Editing an antibody Fv against an actinomycete carrier domain-containing protein

The target is a carrier domain-containing protein from Actinomycetes, possibly just one domain of it: MTQTPSAEQISTRVRNTLRSVLGEALDAVADADELRERLGDRFDSLRAVECITRIEEEFGIEVDFVGHDVRYEFASLERIARFVNWQLEDQRAVEGSTAGGH

The starting design is an antibody Fv, with its heavy and light chains each numbered sequentially: VH: EVQLVESGGGLVQPGGSLRLSCAASGFRLSRYANNWVRQAPGKGLEWVGQIHDKLRDDTTHYAESVKGRFTISRDDSKNSLYLQMNSLKTEDTAVYYCARAYSRKDNKMYWGQGTTVTVSS VL: DIVMTQTPLSLSVTPGQPASISCKSSQSLLFLDILILLNWVLQKPGQSPQRLIYEASKRASGVPDRFSGSGSGTDFTLKISRVEAEDVGVYYCMQGLGPMTFGQGTKLEIK

Predicted complex (target, then binder):
């Protein structure tokens, strides 16, 4: 079984990943704050899609923009971390049930 | 490997009831929105309803043609999706599929092979 | 519900000739101000539907470049530049903004 990162490790990696897109303005944003409210035009649709893409790359996950409700799940650092944790738990469940296909 | 297997179809009289099952493997149903879609003989695909993932409180939505008659539920311990069909009509005759769609990165929609429901006297 | 309307409902095409299918949605499929959540899927005889085009114009993995999608807002088009025998089946547009809903389908046949 592959080790799942701790909640703290996930939160740290999420913040670092988003900082690479949003810059130092993110440093003043609390984990529970809504990114759109705190960052305004700096967190526009293009940057939001970039953030999602970078999170997919960072954690090796695939995000379904509508099925996973990205407007809600990517609204704050806290929600992103929670979403990532759920996705990594889902990957572990798939790996644990023995992969027949690839 | 993601697999979805429907079962429970059969012949039923108008006004009757039937429960369809969808067993999932390769992913957890509770983590995704899951759909029922049907296809009447010689007709196109028609969305029937959806149950959202557990993170969004398992909310459900239904096509107008089935609202009030059909109920979607999920059993997480069995990783199975259900469609309870009541007050069946002849126009409910169709192959019923359970489905999970990814919208972004692959050339596949995850569908079962379907189960046939025939509503006839 | 978002209503998806396809035209034509059937096509009979000589191999090597182009084909074009139109889809109109009852409301805009723009998501996050930049993503157009319109899919084209093909159901070959006896098979489950498979996605050809996502985000209105992007080809799914393994889909030949003779397939192209275009459009924005509520009006969308799928084009096949040169129809081949393997392209037979029913083509659906499907919106991804809400729960899955489909156009009526366009049956493509070879003359």
């Amino acid at each position: 079984m592959t080790q799942t990162p701790s909640a703290e490790q996930i939160s740290t990696r999420v913040r670092n990943t988003l900082r690479s897109v949003l810059g130092e303005a993110l440093d003043a944003v609390a984990d529970a704050d809504e990114l759109r409210e705190r960052l305004g035009d700096r967190f526009d649709s293009l940057r939001a899609v970039e953030c999602i893409t970078r999170i997919e790359e960072e954690f090796g996950i695939e995000v379904d923009f509508v099925g996973h409700d990205v407007r809600y799940e990517f609204a704050s650092l806290e929600r992103i971390a929670r979403f990532v944790n759920w996705q990594l738990e889902d990957q572990r469940a798939v790996e644990g049930s023995t992969a027949g296909g690839h | 490997e993601v697999q979805l297997v429907e079962s429970g179809g059969g012949l039923v009289q108008p006004g009757g009831s039937l429960r369809l099952s969808c067993a999932a493997s390769g992913f957890r149903l509770s983590r995704y929105a899951n759909n029922w879609v049907r296809q009447a003989p010689g007709k196109g695909l028609e969305w029937v309803g959806q149950i959202h993932d557990k993170l969004r409180d398992d909310t459900t939505h239904y096509a107008e043609s089935v609202k009030g008659r059909f109920t979607i539920s999920r059993d997480d311990s069995k990783n199975s999706l259900y469609l309870q069909m009541n007050s069946l009509k002849t126009e409910d005759t169709a192959v019923y599929y359970c489905a999970r769609a990814y919208s972004r990165k692959d050339n596949k929609m995850y569908w079962g092979q379907g189960t046939t429901v025939t509503v006839s006297s | 519900d978002i209503v998806m309307t396809q035209t034509p409902l059937s096509l009979s095409v000589t191999p090597g000739q182009p084909a074009s299918i139109s889809c109109k949605s009852s409301q805009s499929l723009l998501f996050l101000d930049i993503l157009i959540l319109l899919n084209w899927v093909l159901q070959k005889p006896g098979q489950s539907p498979q996605r050809l085009i996502y985000e209105a114009s992007k080809r799914a993995s393994g889909v030949p470049d003779r397939f192209s999608g275009s459009g924005s807002g509520t009006d969308f088009t799928l084009k096949i530049s040169r129809v081949e025998a393997e392209d037979v089946g029913v083509y659906y547009c499907m919106q991804g903004l809400g729960p899955m809903t489909f156009g009526q389908g366009t049956k493509l046949e070879i003359k």

All structures and binding effects described here are inferred by computation, and none has been measured.

Round 1 makes heavy Leu55Tyr, in CDR-H2. Under this edit, binding to the target is predicted to be worse. Tyrosine replaces a branched aliphatic side chain with a larger ring ending in a hydroxyl. Neither version of the antibody can be placed reliably on the target, so we cannot trace the loss to a contact. The starting sequence remains the working design, meaning the best so far and the one on which the next edit is made.

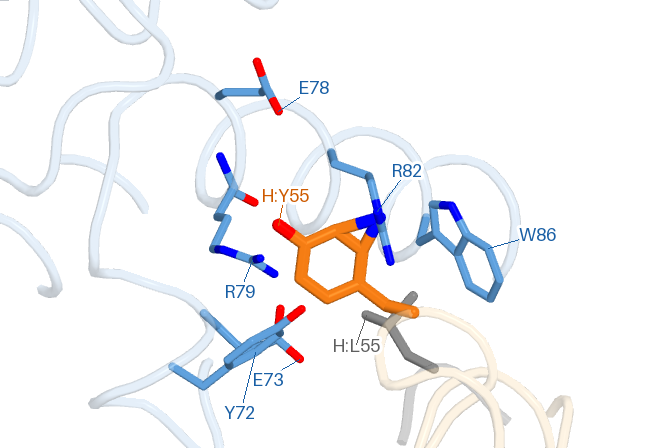
Heavy Leu55Tyr, with the old side chain in gray, the new one in orange and target residues, including Tyr72, Glu73, Arg82 and Trp86, in blue. In every panel, a dashed line is a polar contact in that particular model; some don't hold up in repeat predictions, and the text doesn't count them.

Round 2 tries heavy Arg31Asn, in CDR-H1. This variant is predicted to preserve affinity. A long, positive side chain becomes a short, neutral amide with little apparent consequence, although the binding geometry is uncertain both before and after. A tie does not displace the working design, so the arginine stays.

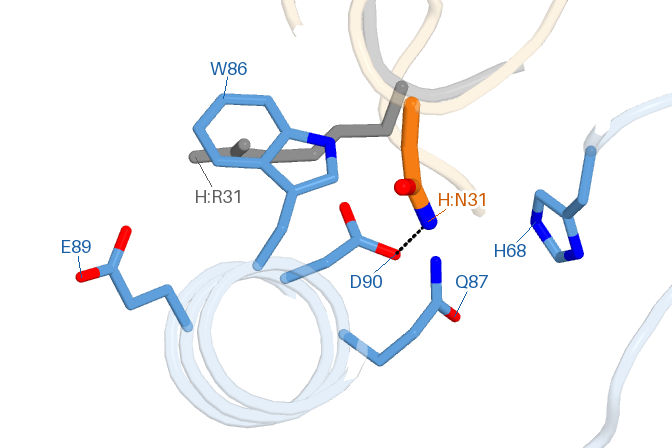
Heavy Arg31Asn, shown with target His68, Trp86, Gln87, Glu89 and Asp90.

Round 3 makes heavy Arg28Pro in the same loop. The variant is expected to bind the target about equally well. Proline removes a charge and restricts the backbone, but without a dependable model of the complex we cannot say what this position faces. The edit is not kept.

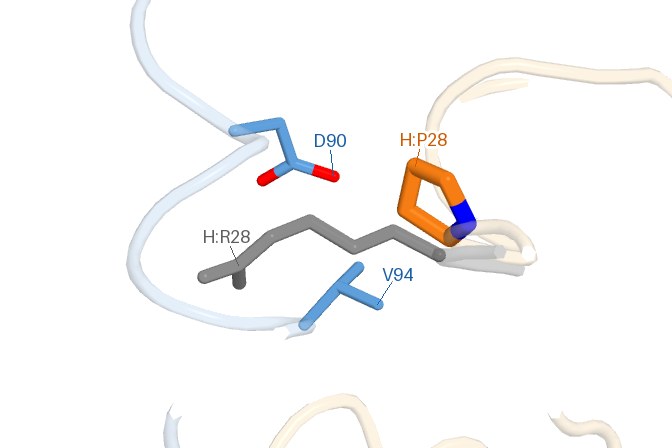
Heavy Arg28Pro, with the old binder laid onto the new pose and target Asp90 and Val94 drawn.

Round 4 moves to CDR-L3 with light Leu97Trp. With this edit, modelled binding is weaker. Tryptophan keeps the position hydrophobic while demanding much more room. Its bulk may be the difficulty, though the placement of the antibody is too uncertain to show a clash. Leucine stays.

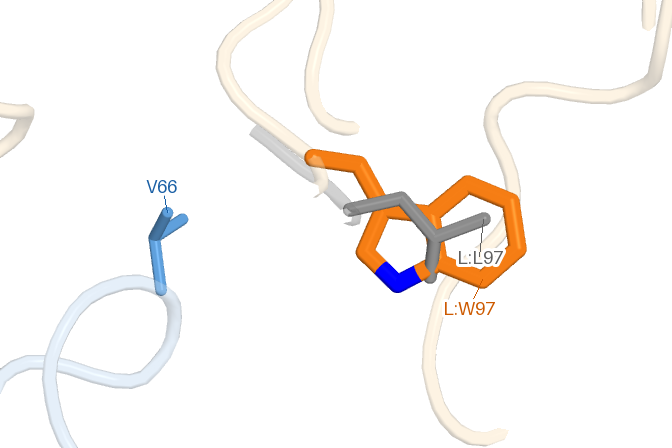
Light Leu97Trp, shown with target Val66.

Round 5 tries heavy Arg56Pro, in CDR-H2. The prediction classes this variant as affinity-lowering. The edit takes away a positive side chain and the backbone's amide hydrogen, and it limits the shapes the loop can adopt. Any of these could matter, and there are no trustworthy contacts to decide among them. The working design is unchanged.

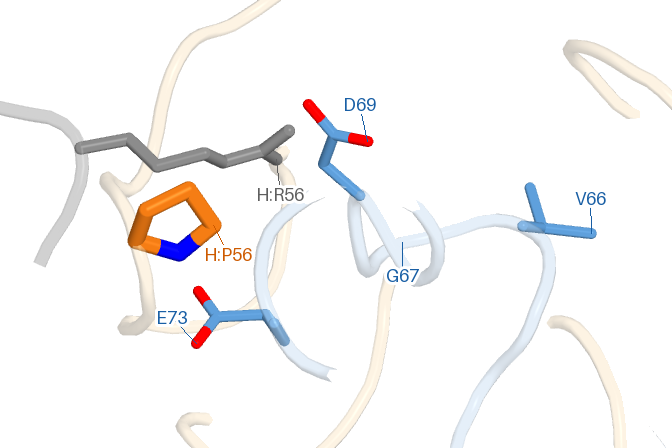
Heavy Arg56Pro, shown with target Val66, Gly67, Asp69 and Glu73.

Round 6 makes light Phe31Ala, in CDR-L1. The variant is expected to bind the target less well. Alanine removes the whole aromatic ring, so lost hydrophobic surface is a reasonable guess at the cause, though the complex is still poorly defined. The edit is dropped.

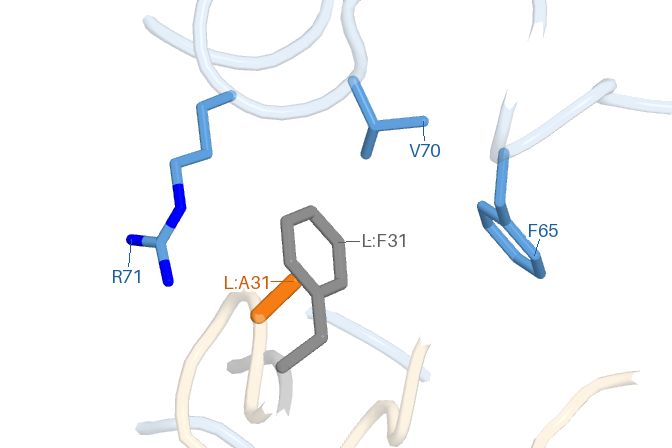
Light Phe31Ala, shown with target Phe65, Val70 and Arg71.

Round 7 tests the same position with light Phe31Leu. Under this edit, predicted binding is also worse than for the working design. Again there is no reliable geometry to inspect. Taken together, however, the two edits suggest that hydrophobic character is not enough here, and that the size or flat shape of the ring matters. Phenylalanine stays.

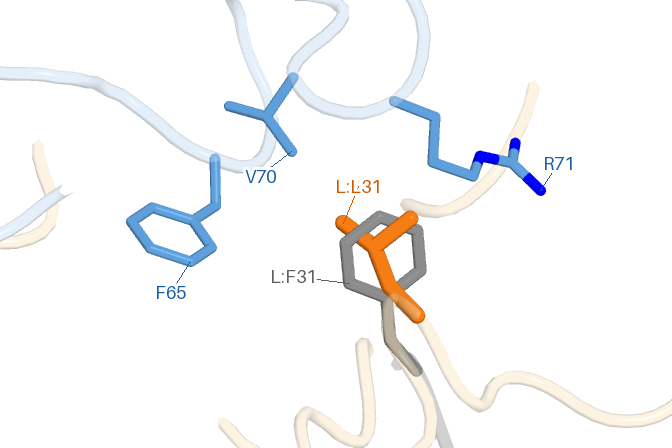
Light Phe31Leu, shown with target Phe65, Val70 and Arg71.

Round 8 makes heavy Tyr32Ser, in CDR-H1. This variant is computed to lower affinity. Serine keeps a hydroxyl but holds it close to the backbone, so it probably lacks the reach or the packing surface of tyrosine. That inference rests on chemistry alone, since neither complex is modelled with confidence. Tyrosine is retained.

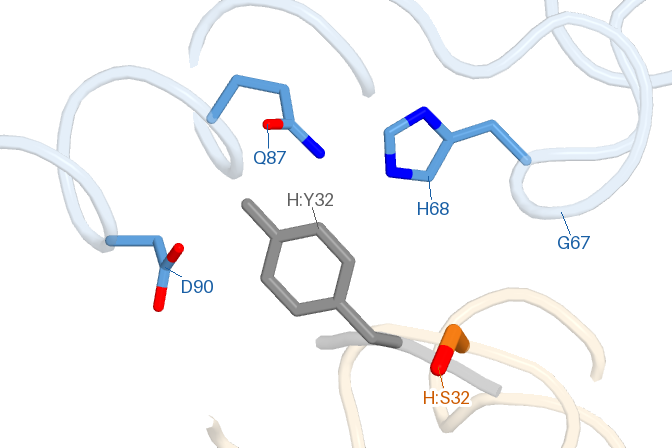
Heavy Tyr32Ser, shown with target Gly67, His68, Gln87 and Asp90.

Round 9 tries heavy Gly26Asp, at the start of CDR-H1. The variant is predicted to bind about as well as the working design. The position seems to tolerate a side chain and a negative charge, but the antibody still has no clear seat on the target. The edit is not carried forward.

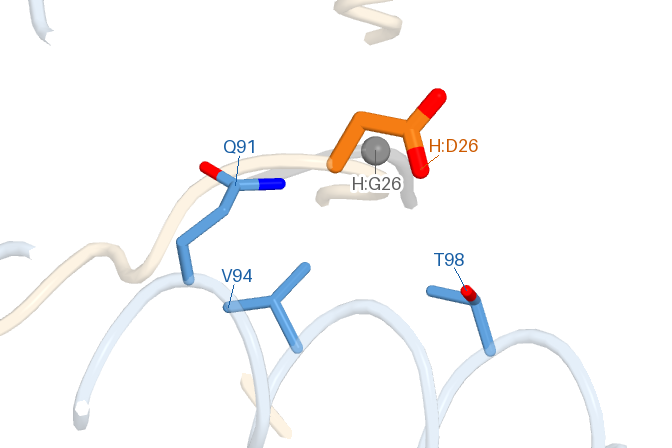
Heavy Gly26Asp, with the old binder laid onto the new pose and target Gln91, Val94 and Thr98 drawn.

Round 10 makes heavy Lys105Gly, in CDR-H3. Under this edit, binding to the target is predicted to be far better. The complex is now defined well enough for its contacts to be read, yet heavy Gly105 itself makes no consistent contact with the target, so direct interactions do not explain the gain. The long, charged lysine may have obstructed the approach, or glycine may allow a backbone turn that positions the rest of the loop. Notice that a residue can matter greatly without holding the target itself. Heavy Lys105Gly enters the working design.

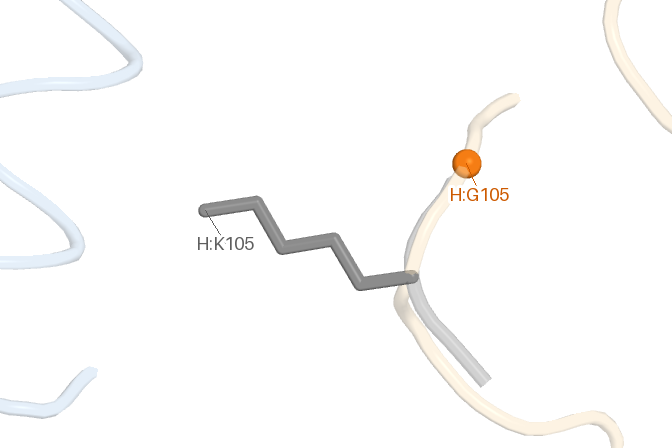
Heavy Lys105Gly, with the old binder laid onto the new pose and no target residue close enough to be drawn.

Round 11 returns to CDR-H1 with heavy Arg31Lys. The prediction classes this variant as affinity-enhancing. The arginine lies against target Trp86 and Asp90, forms a salt bridge with target Glu89 and hydrogen-bonds to the backbone of target Trp86. Lysine keeps both interactions with Trp86, along with the hydrogen bond from its own backbone to target His68. It rests against target Gln87 in place of Asp90, and exchanges the salt bridge for a hydrogen bond to the backbone of Glu89.

Other residues shift too. Heavy Lys54 takes up contact with target Trp86 as heavy Asp53 loses it, light Leu32 meets target Phe65, and heavy Arg28 leaves target Asp90. The slimmer tip of lysine may let the antibody settle more closely around Trp86. Arginine's particular contacts seem dispensable, which agrees with the tie for asparagine in an earlier background. Heavy Arg31Lys joins the working design.

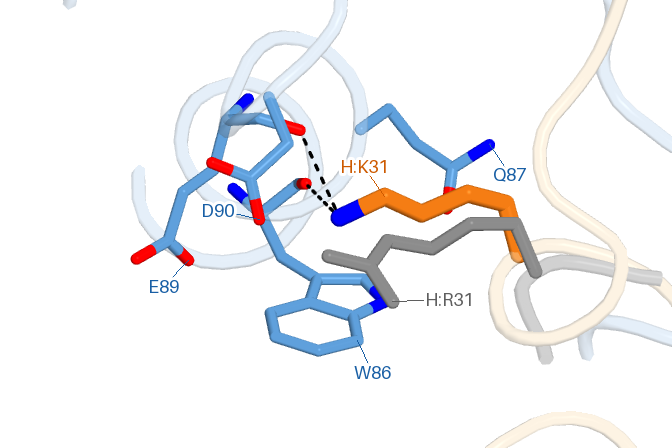
Heavy Arg31Lys, shown with target Trp86, Gln87, Glu89 and Asp90.

Round 12 makes heavy His52Arg, in CDR-H2. The variant is expected to bind the target better. Histidine only grazes target Gly67, whereas arginine hydrogen-bonds to the backbone of target Val66 and Gly67. A long side chain ending in several hydrogen-bond donors is well suited to exposed backbone carbonyls, and this probably accounts for the gain. Heavy Arg56 gives up its own bond to the backbone of target Gly67, so the new arginine appears partly to take over from it. The working design now carries heavy Arg31Lys + His52Arg + Lys105Gly.

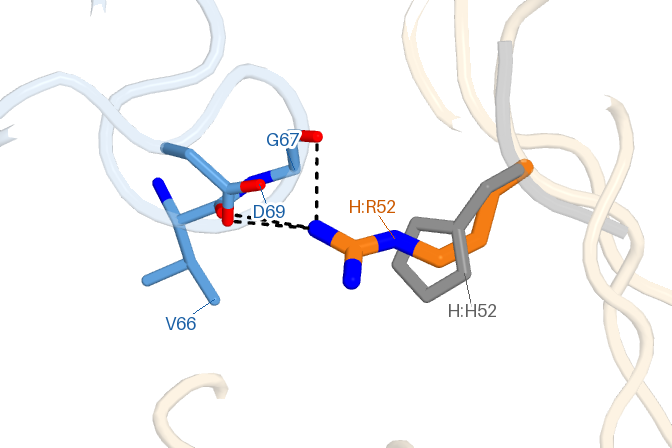
Heavy His52Arg, shown with target Val66, Gly67 and Asp69.

Round 13 tests the next residue with heavy Asp53Ser. With this edit, modelled binding is far worse. Aspartate and serine both merely brush target Gly67 and His68, so the position's own contacts do not explain the drop. The changes lie elsewhere. Heavy Tyr32 loses its hydrogen bond to the backbone of target Glu62, and heavy Arg56 moves its packing from target His68 and Glu73 to Asp69. The aspartate sits among heavy Arg52, Lys54 and Arg56, and its negative charge may help organize this basic stretch of the loop. The edit is discarded.

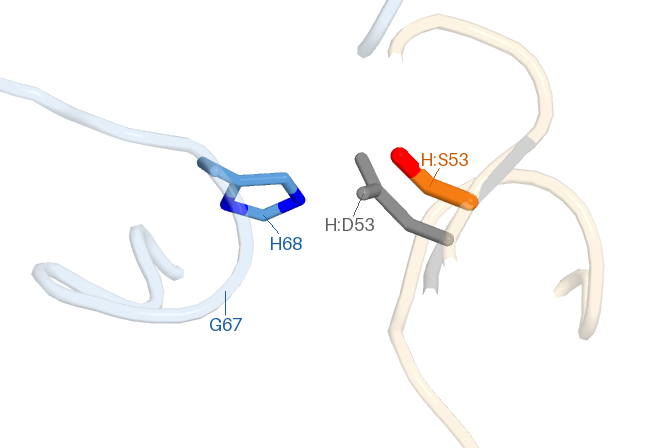
Heavy Asp53Ser, shown with target Gly67 and His68.

Round 14 makes light Leu32Tyr, in CDR-L1. This variant is computed to preserve affinity. Both residues hydrogen-bond through their backbone to target Ser45 and lie against target Arg71. The tyrosine also reaches target Ala48, Val49 and Val70, but light Phe31 loses its contact with Arg71. The gain and the loss may cancel, a reminder that touching more of the target need not improve a design. The working design keeps leucine.

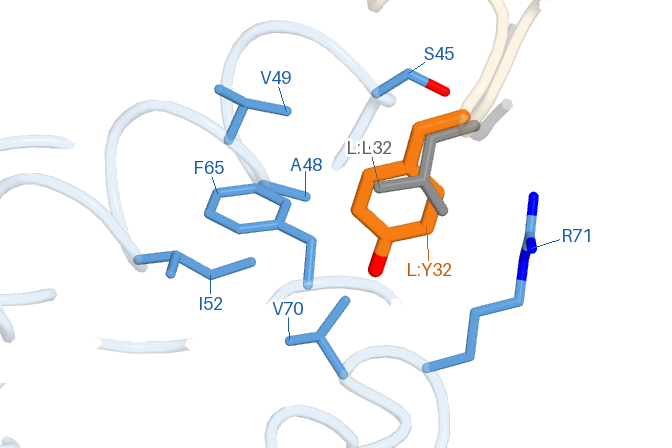
Light Leu32Tyr, shown with target residues including Ser45, Ala48, Val49, Val70 and Arg71.

Round 15 tries heavy Tyr102Phe, in CDR-H3. The variant is predicted to bind the target about equally well. Tyrosine both hydrogen-bonds to target Glu62 and rests against it. Without the hydroxyl that bond disappears, and the ring spreads its contact over target Glu62, Val63 and Asp64. Heavy Tyr110 also loses its hydrogen bond to Glu62, while heavy Tyr32 loses both its packing on that residue and its bond to the backbone there. Broader packing, with one less polar group to strip of water, may offset these losses. The edit is not kept.

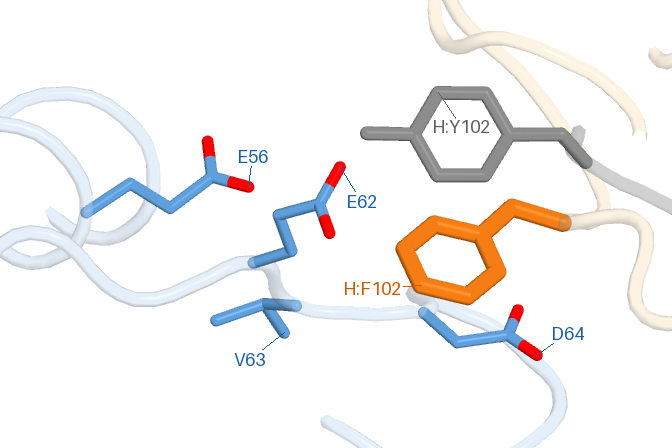
Heavy Tyr102Phe, shown with target Glu56, Glu62, Val63 and Asp64.

Round 16 makes heavy Asp53Val, in CDR-H2. Under this edit, binding to the target is predicted to be far worse. Valine, like aspartate, has only glancing contact with target Gly67 and His68. However, heavy Arg52 loses its hydrogen bonds to the backbone of target Val66 and Gly67, and heavy Tyr32 again loses its bond to the backbone of target Glu62. A new contact between heavy Arg56 and target Tyr72 evidently does not compensate. Since a small polar residue and a branched hydrophobic one both fare so poorly, the carboxylate itself probably helps hold its neighbors in position. Aspartate stays.

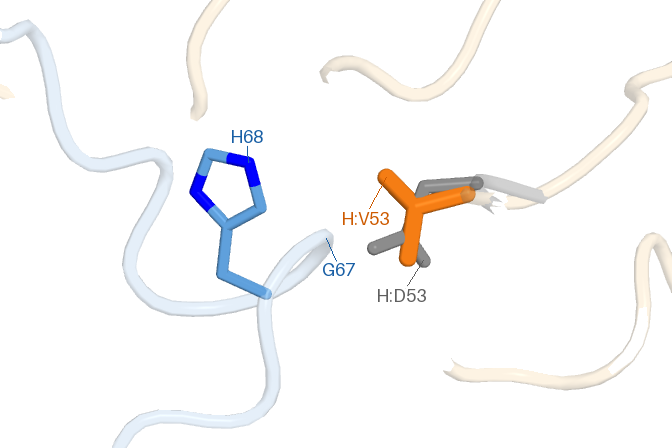
Heavy Asp53Val, shown with target Gly67 and His68.

The best design overall is heavy Arg31Lys + His52Arg + Lys105Gly, with the light chain unchanged. It is predicted to bind far better than the starting design, and its interface is modelled with confidence.

Its sequence is: VH: EVQLVESGGGLVQPGGSLRLSCAASGFRLSKYANNWVRQAPGKGLEWVGQIRDKLRDDTTHYAESVKGRFTISRDDSKNSLYLQMNSLKTEDTAVYYCARAYSRGDNKMYWGQGTTVTVSS VL: DIVMTQTPLSLSVTPGQPASISCKSSQSLLFLDILILLNWVLQKPGQSPQRLIYEASKRASGVPDRFSGSGSGTDFTLKISRVEAEDVGVYYCMQGLGPMTFGQGTKLEIK

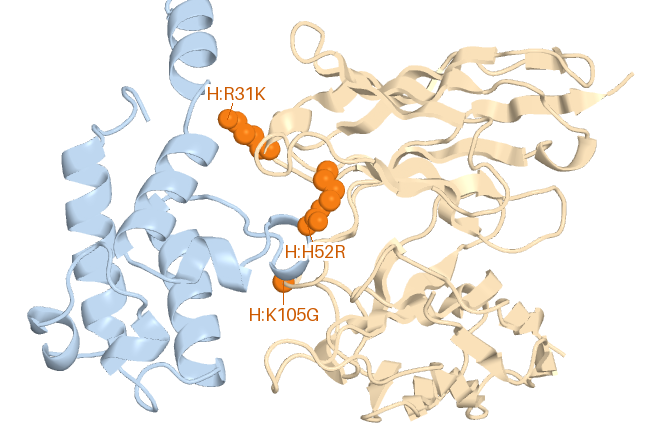
The whole final complex, with the target in pale blue, the binder in pale orange and the changes at heavy Arg31Lys + His52Arg + Lys105Gly as orange spheres.

For this target, the predictions favor a heavy chain that offers long hydrogen-bond donors to the stretch from target Val66 to Glu73. Heavy Arg52 bonds to the backbone of target Val66 and Gly67, while heavy Arg56 bonds to the backbone of target His68 and forms a salt bridge with Glu73. Target Trp86 is covered by the aliphatic parts of heavy Lys31, Lys54 and Leu55, with lysine preferred to arginine at 31 and leucine to tyrosine at 55. Target Glu62 draws a salt bridge from heavy Arg100 and hydrogen bonds from heavy Tyr32, Tyr102 and Tyr110, although phenylalanine serves about as well at 102. Heavy Arg104 bonds to target Thr53 and lies against Phe65.

From the light chain, the predictions favor mostly hydrophobic cover. An aromatic ring at light 31 spans target Phe65, Val66, Val70 and Arg71, and light Ile34 and Leu35 between them cover target Ser45, Leu46, Val49 and Phe65. Light Asp33 and the backbone of light Leu32 add hydrogen bonds to target Ser45. Several of these heavy and light positions are never edited, so their roles rest on the modelled structure alone.

The largest predicted effects come from residues that hardly meet the target: glycine is strongly favored over lysine at heavy 105, and aspartate over serine or valine at heavy 53. Less securely, because those edits come before the complex is well defined, the predictions argue against shrinking light Phe31 or heavy Tyr32, placing proline at heavy 56, or putting a bulky aromatic at heavy 55 or light 97. They favor a binder that pairs hydrogen-bond donors with the target's exposed backbone and acidic side chains, covers the hydrophobic patch around target Phe65, and keeps the residues that appear to shape its own loops.